Binder mutations across the helical face of the TipAS antibiotic-recognition domain

The surface covered by this binder is a mostly helical face of the TipAS antibiotic-recognition domain protein from Streptococcus, where a greasy, aromatic stretch lies among charged patches. Domains of this family are known for recognizing thiopeptide antibiotics. Everything said here about structure and binding comes from computational prediction, and nothing has been measured.

Target sequence: MKKKEKKEKKMRKSEEKKRQKELSYSWESSLIKESNKKWNSYSNTKQKAILEECENIFLEIANFQQVGIKTPEIKELLVRWHKFIQNFYEPSLEVLRGLGHTYADDERFRVKFEEIDPDLPDFLKSAIDYYVDELEDIWLQEQYDILENKSEL

The starting binder is a 93-residue minibinder built from four helices and their connecting loops.

Starting binder sequence: MSIIEEIMKGFEKLFKISAKMVDEAFKRLMKIVEKLAEFAKEKGLDLTELIKERGKKILREVAKAAGLSEKEEEKLIEKYLKEVEKKIKKILQ

Modelled complex:
Amino acid sequence: MKKKEKKEKKMRKSEEKKRQKELSYSWESSLIKESNKKWNSYSNTKQKAILEECENIFLEIANFQQVGIKTPEIKELLVRWHKFIQNFYEPSLEVLRGLGHTYADDERFRVKFEEIDPDLPDFLKSAIDYYVDELEDIWLQEQYDILENKSEL
Amino acid sequence: MSIIEEIMKGFEKLFKISAKMVDEAFKRLMKIVEKLAEFAKEKGLDLTELIKERGKKILREVAKAAGLSEKEEEKLIEKYLKEVEKKIKKILQ
């Protein structure tokens, strides 16, 4: 009885693990797969240097919260963060905004950023939103100029 | 192991968007569509194809960064195109 029950439990766990793996794989885009492949092709030394820079960026953002999201100090740090993302792919403005929202609003990320500084998740989201808003305003003005000249795609 | 290293080793990546952000990006894009369509109406321009192409590019990039499948991306694009067409028609009336 115990041997049969143990075998059945083990078989159900194996089937559940396979199903979770298949679901995870089917939801992953080629962009994420290629980004992981690129990252894994870096040497351990390069990976470590890039992660140290990223950690320094977030530590500095946390330390400079009092200067405000609309300051050159925070903007410079976000330019460095933007470059960090470029190690994986070229992010559009809405992708950068989505990352900032992810860091603050996805609990799996939020709890980790709170370990750095309890106010960091919400500050980071606001700072990235402002950073993107400035670039988006420039982009939008360019669209108005193109449309006024009746340019076609 | 640092906190950043922990994130990068886990299921979550610092370069991957949560799926919830796709819906937020869609809503923000539709507000931009309204602004561009109102501008086009004021100038007497037909901007439907330009708006469709620009928004498709944005949504594809967001969907890919969120890890959506190609099938999910295609559904999102089809939804976008239908809503843009409806929105522009309503504005141009």

In the starting model, binder helix 1 lies along target residues Leu51, Phe58, Phe109 and Lys112. The loop after it places binder Leu14, Phe15 and Ile17 against target aromatic and aliphatic residues, while binder Glu12 pairs with target Arg108. Helices 2 and 3 reach target Glu94, Tyr144 and Leu147. This design is the first reference, and each step below is compared with the reference of the moment.

Step 1 combines I17L in the first loop, K35L in helix 2 and E72F in helix 4. The variant is much less likely to bind, by the model, and the reference stays. Ile17 packs against target Val95, Gly98 and Leu99, Lys35 lies near Leu140 and Tyr144 with little contact, and Glu72 rests on Trp27. The model finds no reliable placement for the variant, so its contacts cannot explain the drop.

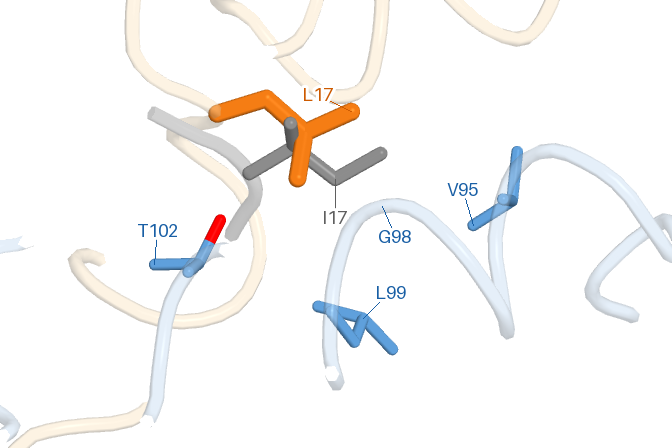
Close-up of I17L near target Val95, Gly98, Leu99 and Thr102, with the old side chain gray, the new one orange and the target's residues blue. The close-ups each come from a single predicted structure, whose polar contacts are dashed; only those that persist from model to model count as bonds in the text.

Step 2 makes F11L and F15L, both in the first loop. By the model, this pair is much less likely to bind than the reference, which is kept. Phe15 touches target Ile32, Ser35, Phe88 and Tyr89; Leu15 keeps only Phe88 and Tyr89, along with the backbone hydrogen bond to Tyr89. Position 11 moves from Ser24 to Phe88. The smaller, non-aromatic side chain at 15 probably fills its site less well.

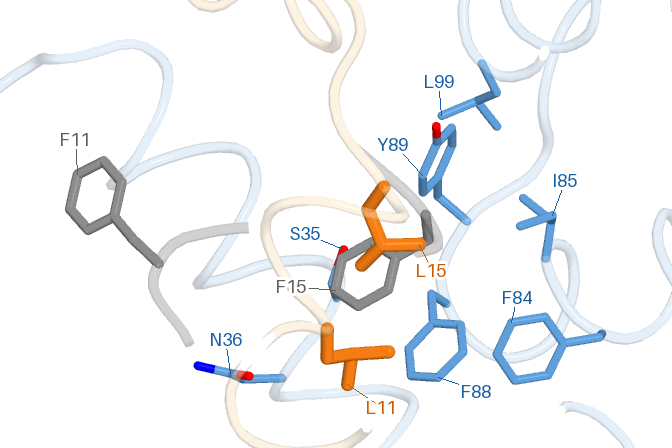
Close-up of F15L and F11L with target Ser35, Asn36, Phe84, Ile85, Phe88, Tyr89 and Leu99.

Step 3 brings E12K and L14T to the same loop. The result is much less likely to bind, by the model, so the reference is unchanged. Glu12 forms a salt bridge with target Arg108, and Leu14 sits among Phe84, Tyr103 and Phe113. In a shifted pose, Lys12 only grazes Ile32 and Asn36, and Thr14 has no lasting contact. A positive charge at 12 would be expected to repel Arg108.

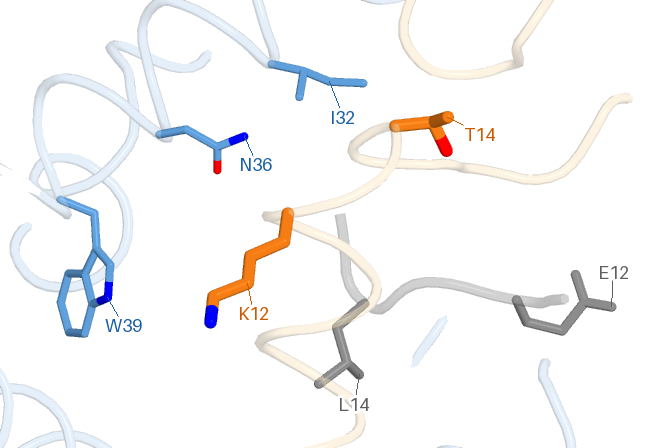
Close-up of L14T and E12K with target Ile32, Asn36 and Trp39.

Step 4 joins L14R in the loop with I32V in helix 2 and E53Y in helix 3. Again the variant is, by the model, much less likely to bind, and the reference holds. Arg14 leaves the site of Leu14 and merely brushes target Ile32, while the binder shifts. Val32 keeps the light contacts of Ile32, and position 53 touches nothing steadily before or after. A charged side chain is likely a poor match for the greasy site at 14.

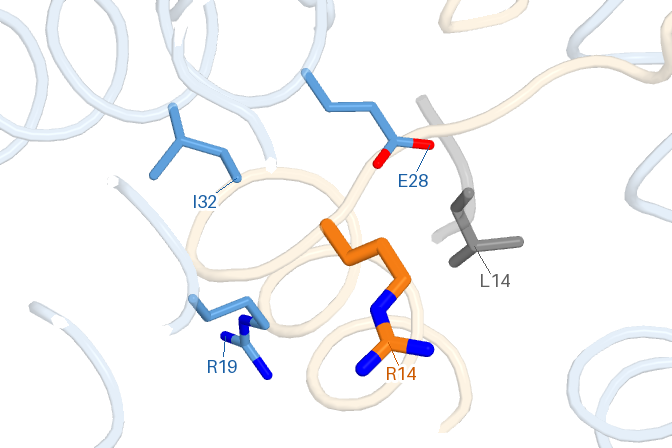
Close-up of L14R with target Arg19, Glu28 and Ile32.

Step 5 places S2T at the start of the chain and M8A in helix 1. The model rates this pair much less likely to bind, and it is dropped. Met8 spans target Trp39, Leu51 and Phe88, whereas Ala8 reaches only Leu51. Ser2 loses its hydrogen bond to Glu55 as threonine, and the pose moves. Alanine is probably too small to cover this patch.

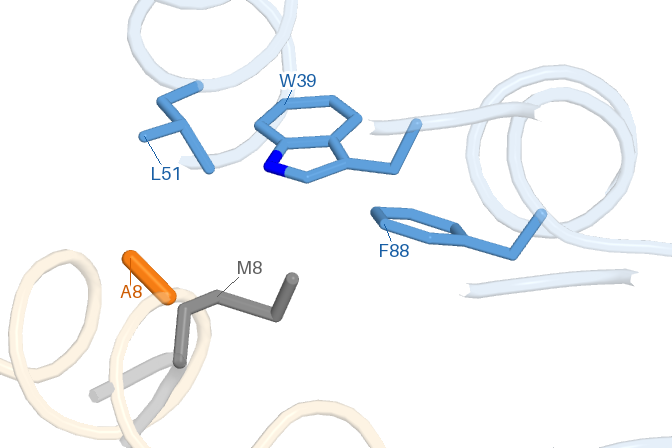
Close-up of M8A with target Trp39, Leu51 and Phe88.

Step 6 tests E12W and I17L in the first loop with L45Q in the loop after helix 2. Much less likely to bind, by the model, the triple mutant leaves the reference as it was. Trp12 abandons target Arg108 for Ile32, Ser35 and Asn36, and Leu17 keeps only Gly98. Gln45 gains a hydrogen bond to the backbone of Lys150, but that comes with a shifted pose. The lost charge pairing at 12 may contribute.

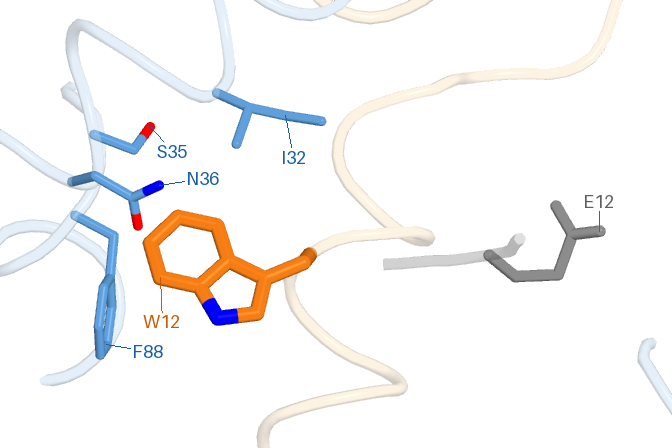
Close-up of E12W with target Ile32, Ser35, Asn36 and Phe88.

Step 7 introduces E12L in the loop, with R28K and F39Y in helix 2. This variant too is much less likely to bind, by the model; the reference remains. Leu12 loses the Arg108 salt bridge and hardly meets Ile32. Lys28 exchanges the salt bridge to target Glu94 for others to Asp133 and Glu136, still close to the like-charged Arg97. Tyr39 keeps Tyr144 and gains a hydrogen bond to Glu148. Leucine's lack of charge at 12 is one plausible cause.

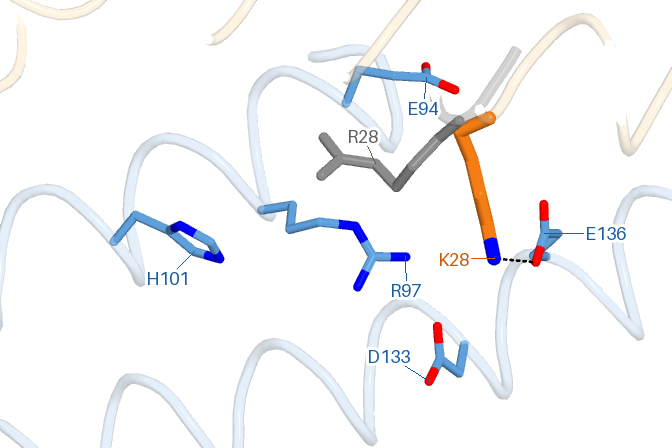
Close-up of R28K with target Glu94, Arg97, His101, Asp133 and Glu136.

Step 8 pairs I3V in helix 1 with I17L in the loop. By the model, the change makes binding much less likely, and the reference is retained. Ile3 lies on target Lys112 and Glu115, and Ile17 on Val95, Gly98 and Leu99. With no trustworthy pose for the variant, there are no new contacts to compare, and the cause stays open.

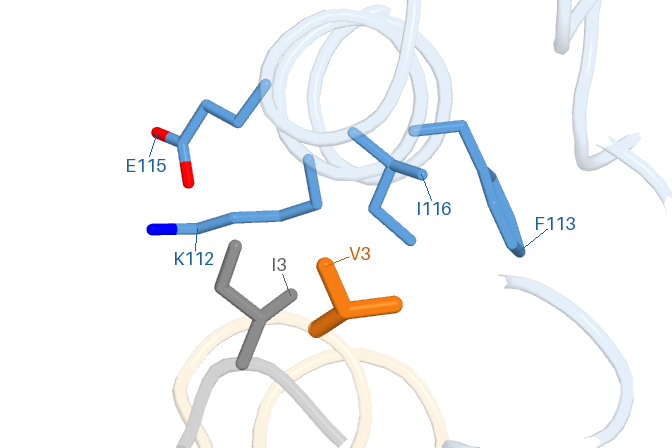
Close-up of I3V with target Lys112, Phe113, Glu115 and Ile116.

Step 9 sets E12A in the loop beside R28K in helix 2 and E72M in helix 4. The combination is much less likely to bind, by the model, and is not carried forward. The reference residues contact target Arg108, Glu94 and Trp27 respectively, but the variant is not placed with any confidence. Alanine cannot supply the negative charge of Glu12, which may matter here.

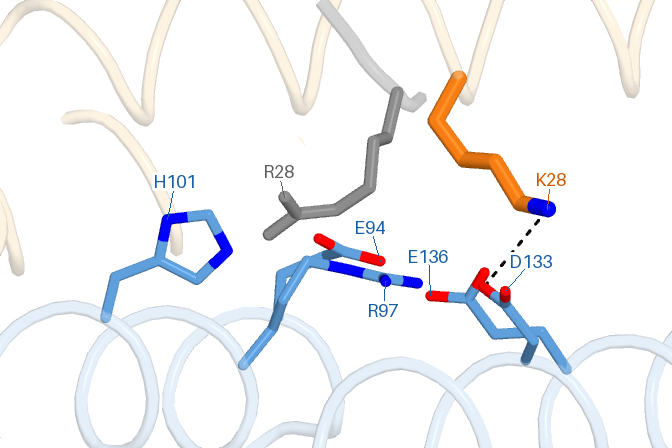
Close-up of R28K with target Glu94, Arg97, His101, Asp133 and Glu136.

Step 10 takes K13I in the first loop, E53L in helix 3 and S69Y in the loop before helix 4. Here as well, the model makes the variant much less likely to bind, and the reference persists. Ile13 packs on target Phe109, which Lys13 only skims. Leu53 touches nothing steadily, and Tyr69 swaps slight contact with Trp27 for slight contact with Tyr25. Contacts from Ile3 and Glu5 disappear, though the mutated sites do not show why.

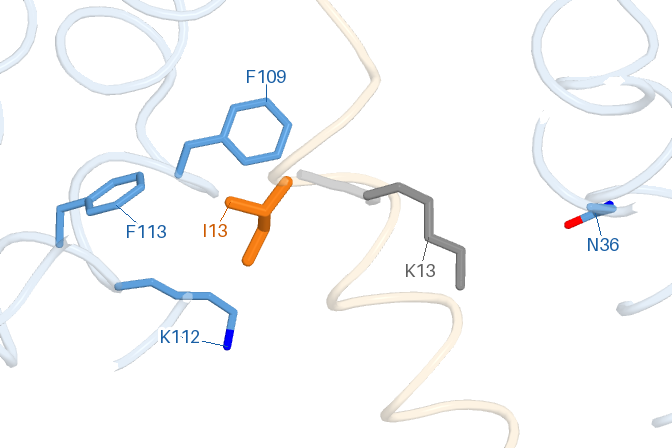
Close-up of K13I with target Asn36, Phe109, Lys112 and Phe113.

Step 11 applies I4L in helix 1, with K35P and F39W in helix 2. The model finds it much less likely to bind, so the reference stands. Ile4 packs on target Leu51, Cys54, Glu55 and Phe58, and Phe39 on Tyr144 and Leu147. No dependable pose emerges for the variant. Proline is known to disrupt helices, so K35P may be part of the problem.

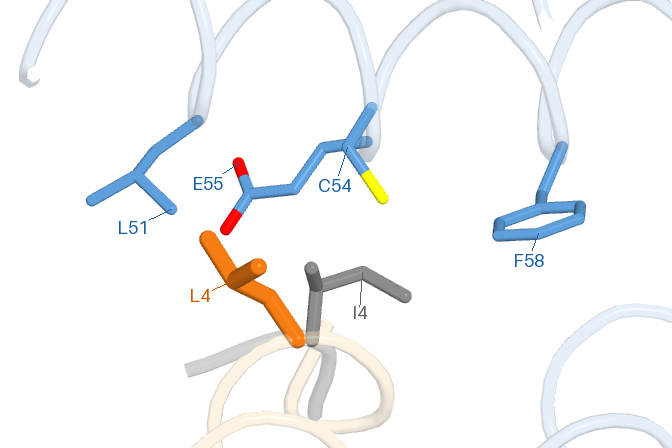
Close-up of I4L with target Leu51, Cys54, Glu55 and Phe58.

Step 12 swaps in L14W in the loop and M21H in helix 2. Binding becomes much less likely, by the model, and the reference is kept. Trp14 holds the backbone hydrogen bond to target Tyr103 and packs on Tyr103, Phe109 and Phe113, but loses Phe84. His21 turns from His101 to Gly98 as the pose shifts. Tryptophan may simply be too large for the site that leucine fills.

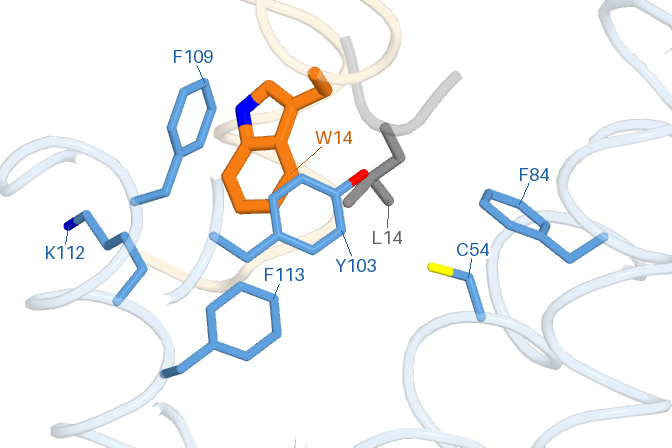
Close-up of L14W with target Cys54, Phe84, Tyr103, Phe109, Lys112 and Phe113.

Step 13 changes helix 2 with M21D and helix 3 with R54Y. The variant is less likely to bind, by the model, a plain drop, and the reference does not change. Asp21 gains a hydrogen bond to target His101, while Tyr54 gives up the one from Arg54 to Gln143 and packs on Trp139 instead. Helix 1 shifts and loses contacts with Leu51 and Phe58. Losing the polar link at 54 may cost something.

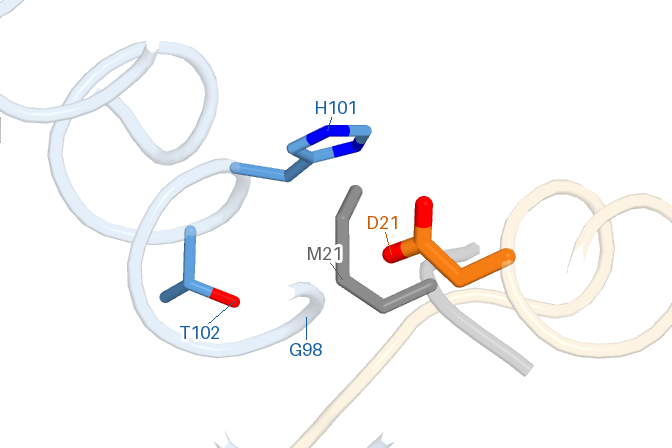
Close-up of M21D with target Gly98, His101 and Thr102.

Step 14 couples E12Q in the loop with K35F in helix 2. Once more the model puts binding at much less likely, and the reference survives. Gln12 moves from target Arg108 to Ile32, while Phe35 gains firm packing on Leu140 and Tyr144. Glutamine is polar but uncharged, so it cannot replace the salt bridge, a probable reason that the extra packing does not compensate.

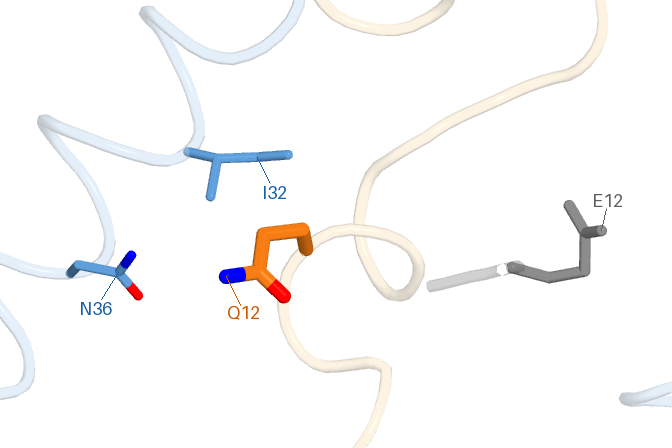
Close-up of E12Q with target Ile32 and Asn36.

Step 15 carries I7M in helix 1 and F11R in the first loop. This pair is more likely to bind, by the model, and becomes the new reference. Met7 keeps the target Phe109 and Lys112 contacts of Ile7 and adds Phe113. Arg11 gives up Phe11's contact with Ser24 and finds no steady partner. The longer methionine plausibly helps, but the two mutations are not separated.

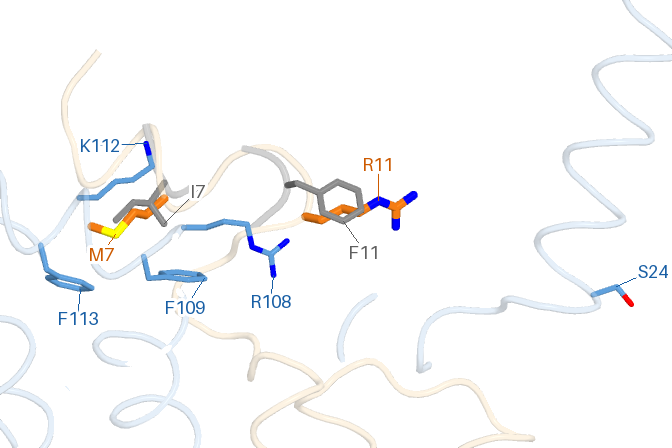
Close-up of I7M and F11R with target Ser24, Arg108, Phe109, Lys112 and Phe113.

Step 16, built on that new reference, adds E5G in helix 1, F15Y in the loop and R54F in helix 3. The triple mutant is much less likely to bind, by the model, and is set aside. Gly5 loses target Leu51. Tyr15 gains a hydrogen bond to Ser35 but loses Phe88 and the backbone hydrogen bond to Tyr89. Phe54 exchanges Gln143 for Trp139. The added polar group on Tyr15 may suit this greasy site poorly.

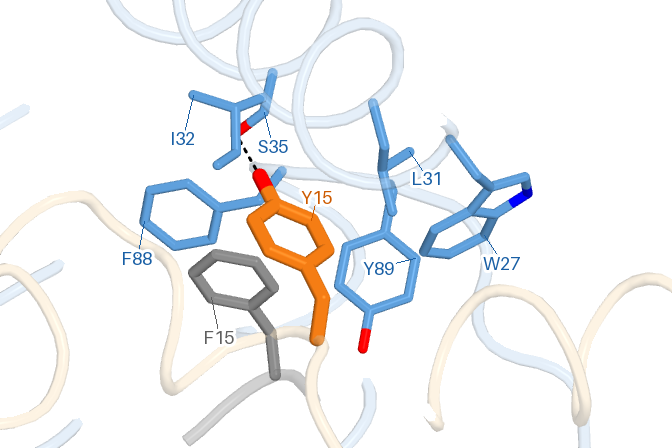
Close-up of F15Y with target Trp27, Leu31, Ile32, Ser35, Phe88 and Tyr89.

Step 17 puts R28N and L29I into helix 2 and L50E into helix 3. By the model, the new combination is more likely to bind, and it replaces the reference. Arg28 has salt bridges with target Glu94, Asp133 and Glu136 but sits near the like-charged Arg97; Asn28 only grazes this area. Position 29 touches nothing steadily, and Glu50 keeps the contacts with Leu147 and Lys150. Relief of repulsion at Arg97 could outweigh the lost salt bridges, though the three mutations cannot be told apart.

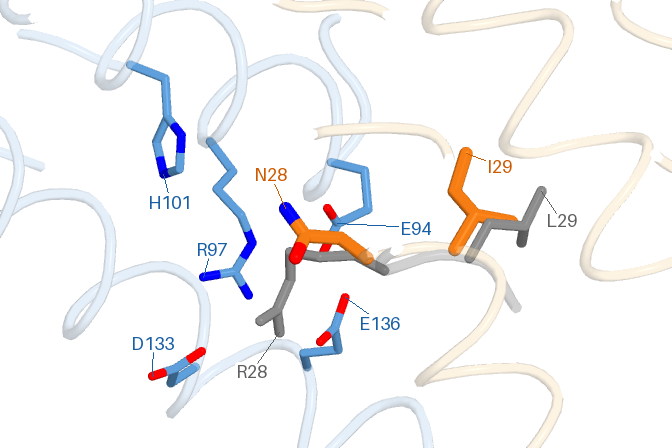
Close-up of R28N and L29I with target Glu94, Arg97, His101, Asp133 and Glu136.

The last reference is the overall best, carrying I7M, F11R, R28N, L29I and L50E. It is much more likely to bind than the starting design, by the model.

Final binder sequence: MSIIEEMMKGREKLFKISAKMVDEAFKNIMKIVEKLAEFAKEKGLDLTEEIKERGKKILREVAKAAGLSEKEEEKLIEKYLKEVEKKIKKILQ

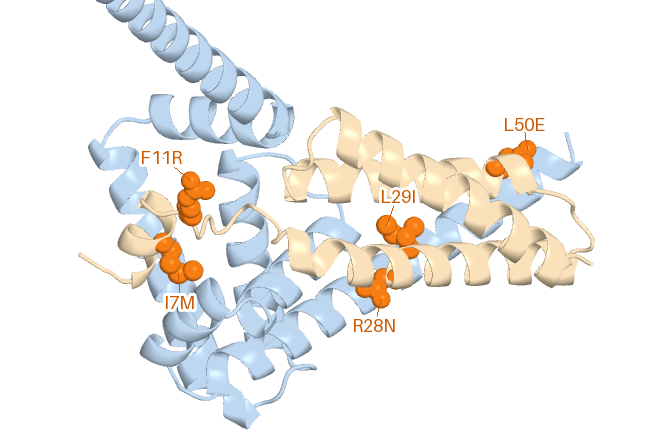
The whole final complex, with the target pale blue, the binder pale orange and the side chains that differ from the start shown as orange spheres.

Taken together, the predictions favor a binder that keeps greasy side chains on the target's aromatic stretch. Ile4 and Met8 cover Leu51 and its neighbors, and Met7 adds Phe109 and Phe113. Leu14 suits the site formed by Phe84, Tyr103 and Phe113, where threonine, arginine and tryptophan all appear in losing combinations. Phe15 belongs beside Phe88 and Tyr89; leucine and tyrosine there both accompany losses. Ile17 is best left alone, since every set containing I17L fares much worse.

Charge matters around this core. The predictions favor Glu12 near target Arg108: lysine, tryptophan, leucine, alanine and glutamine all come with large drops. Glu6 pairs with Lys112, and Lys43 with Glu148. Near Arg97, uncharged Asn28 appears in a gain, whereas lysine appears only in losses. Arg54, which bonds to Gln143, is also worth keeping, as both aromatic replacements coincide with losses. Glu50 beside Lys150 is compatible with a gain.

What to avoid, then, is polarity or excess bulk at 14, a shrunken side chain at 8, and loss of the acid at 12. Every step changes more than one residue, so these are patterns the predictions favor, not proven effects of single mutations.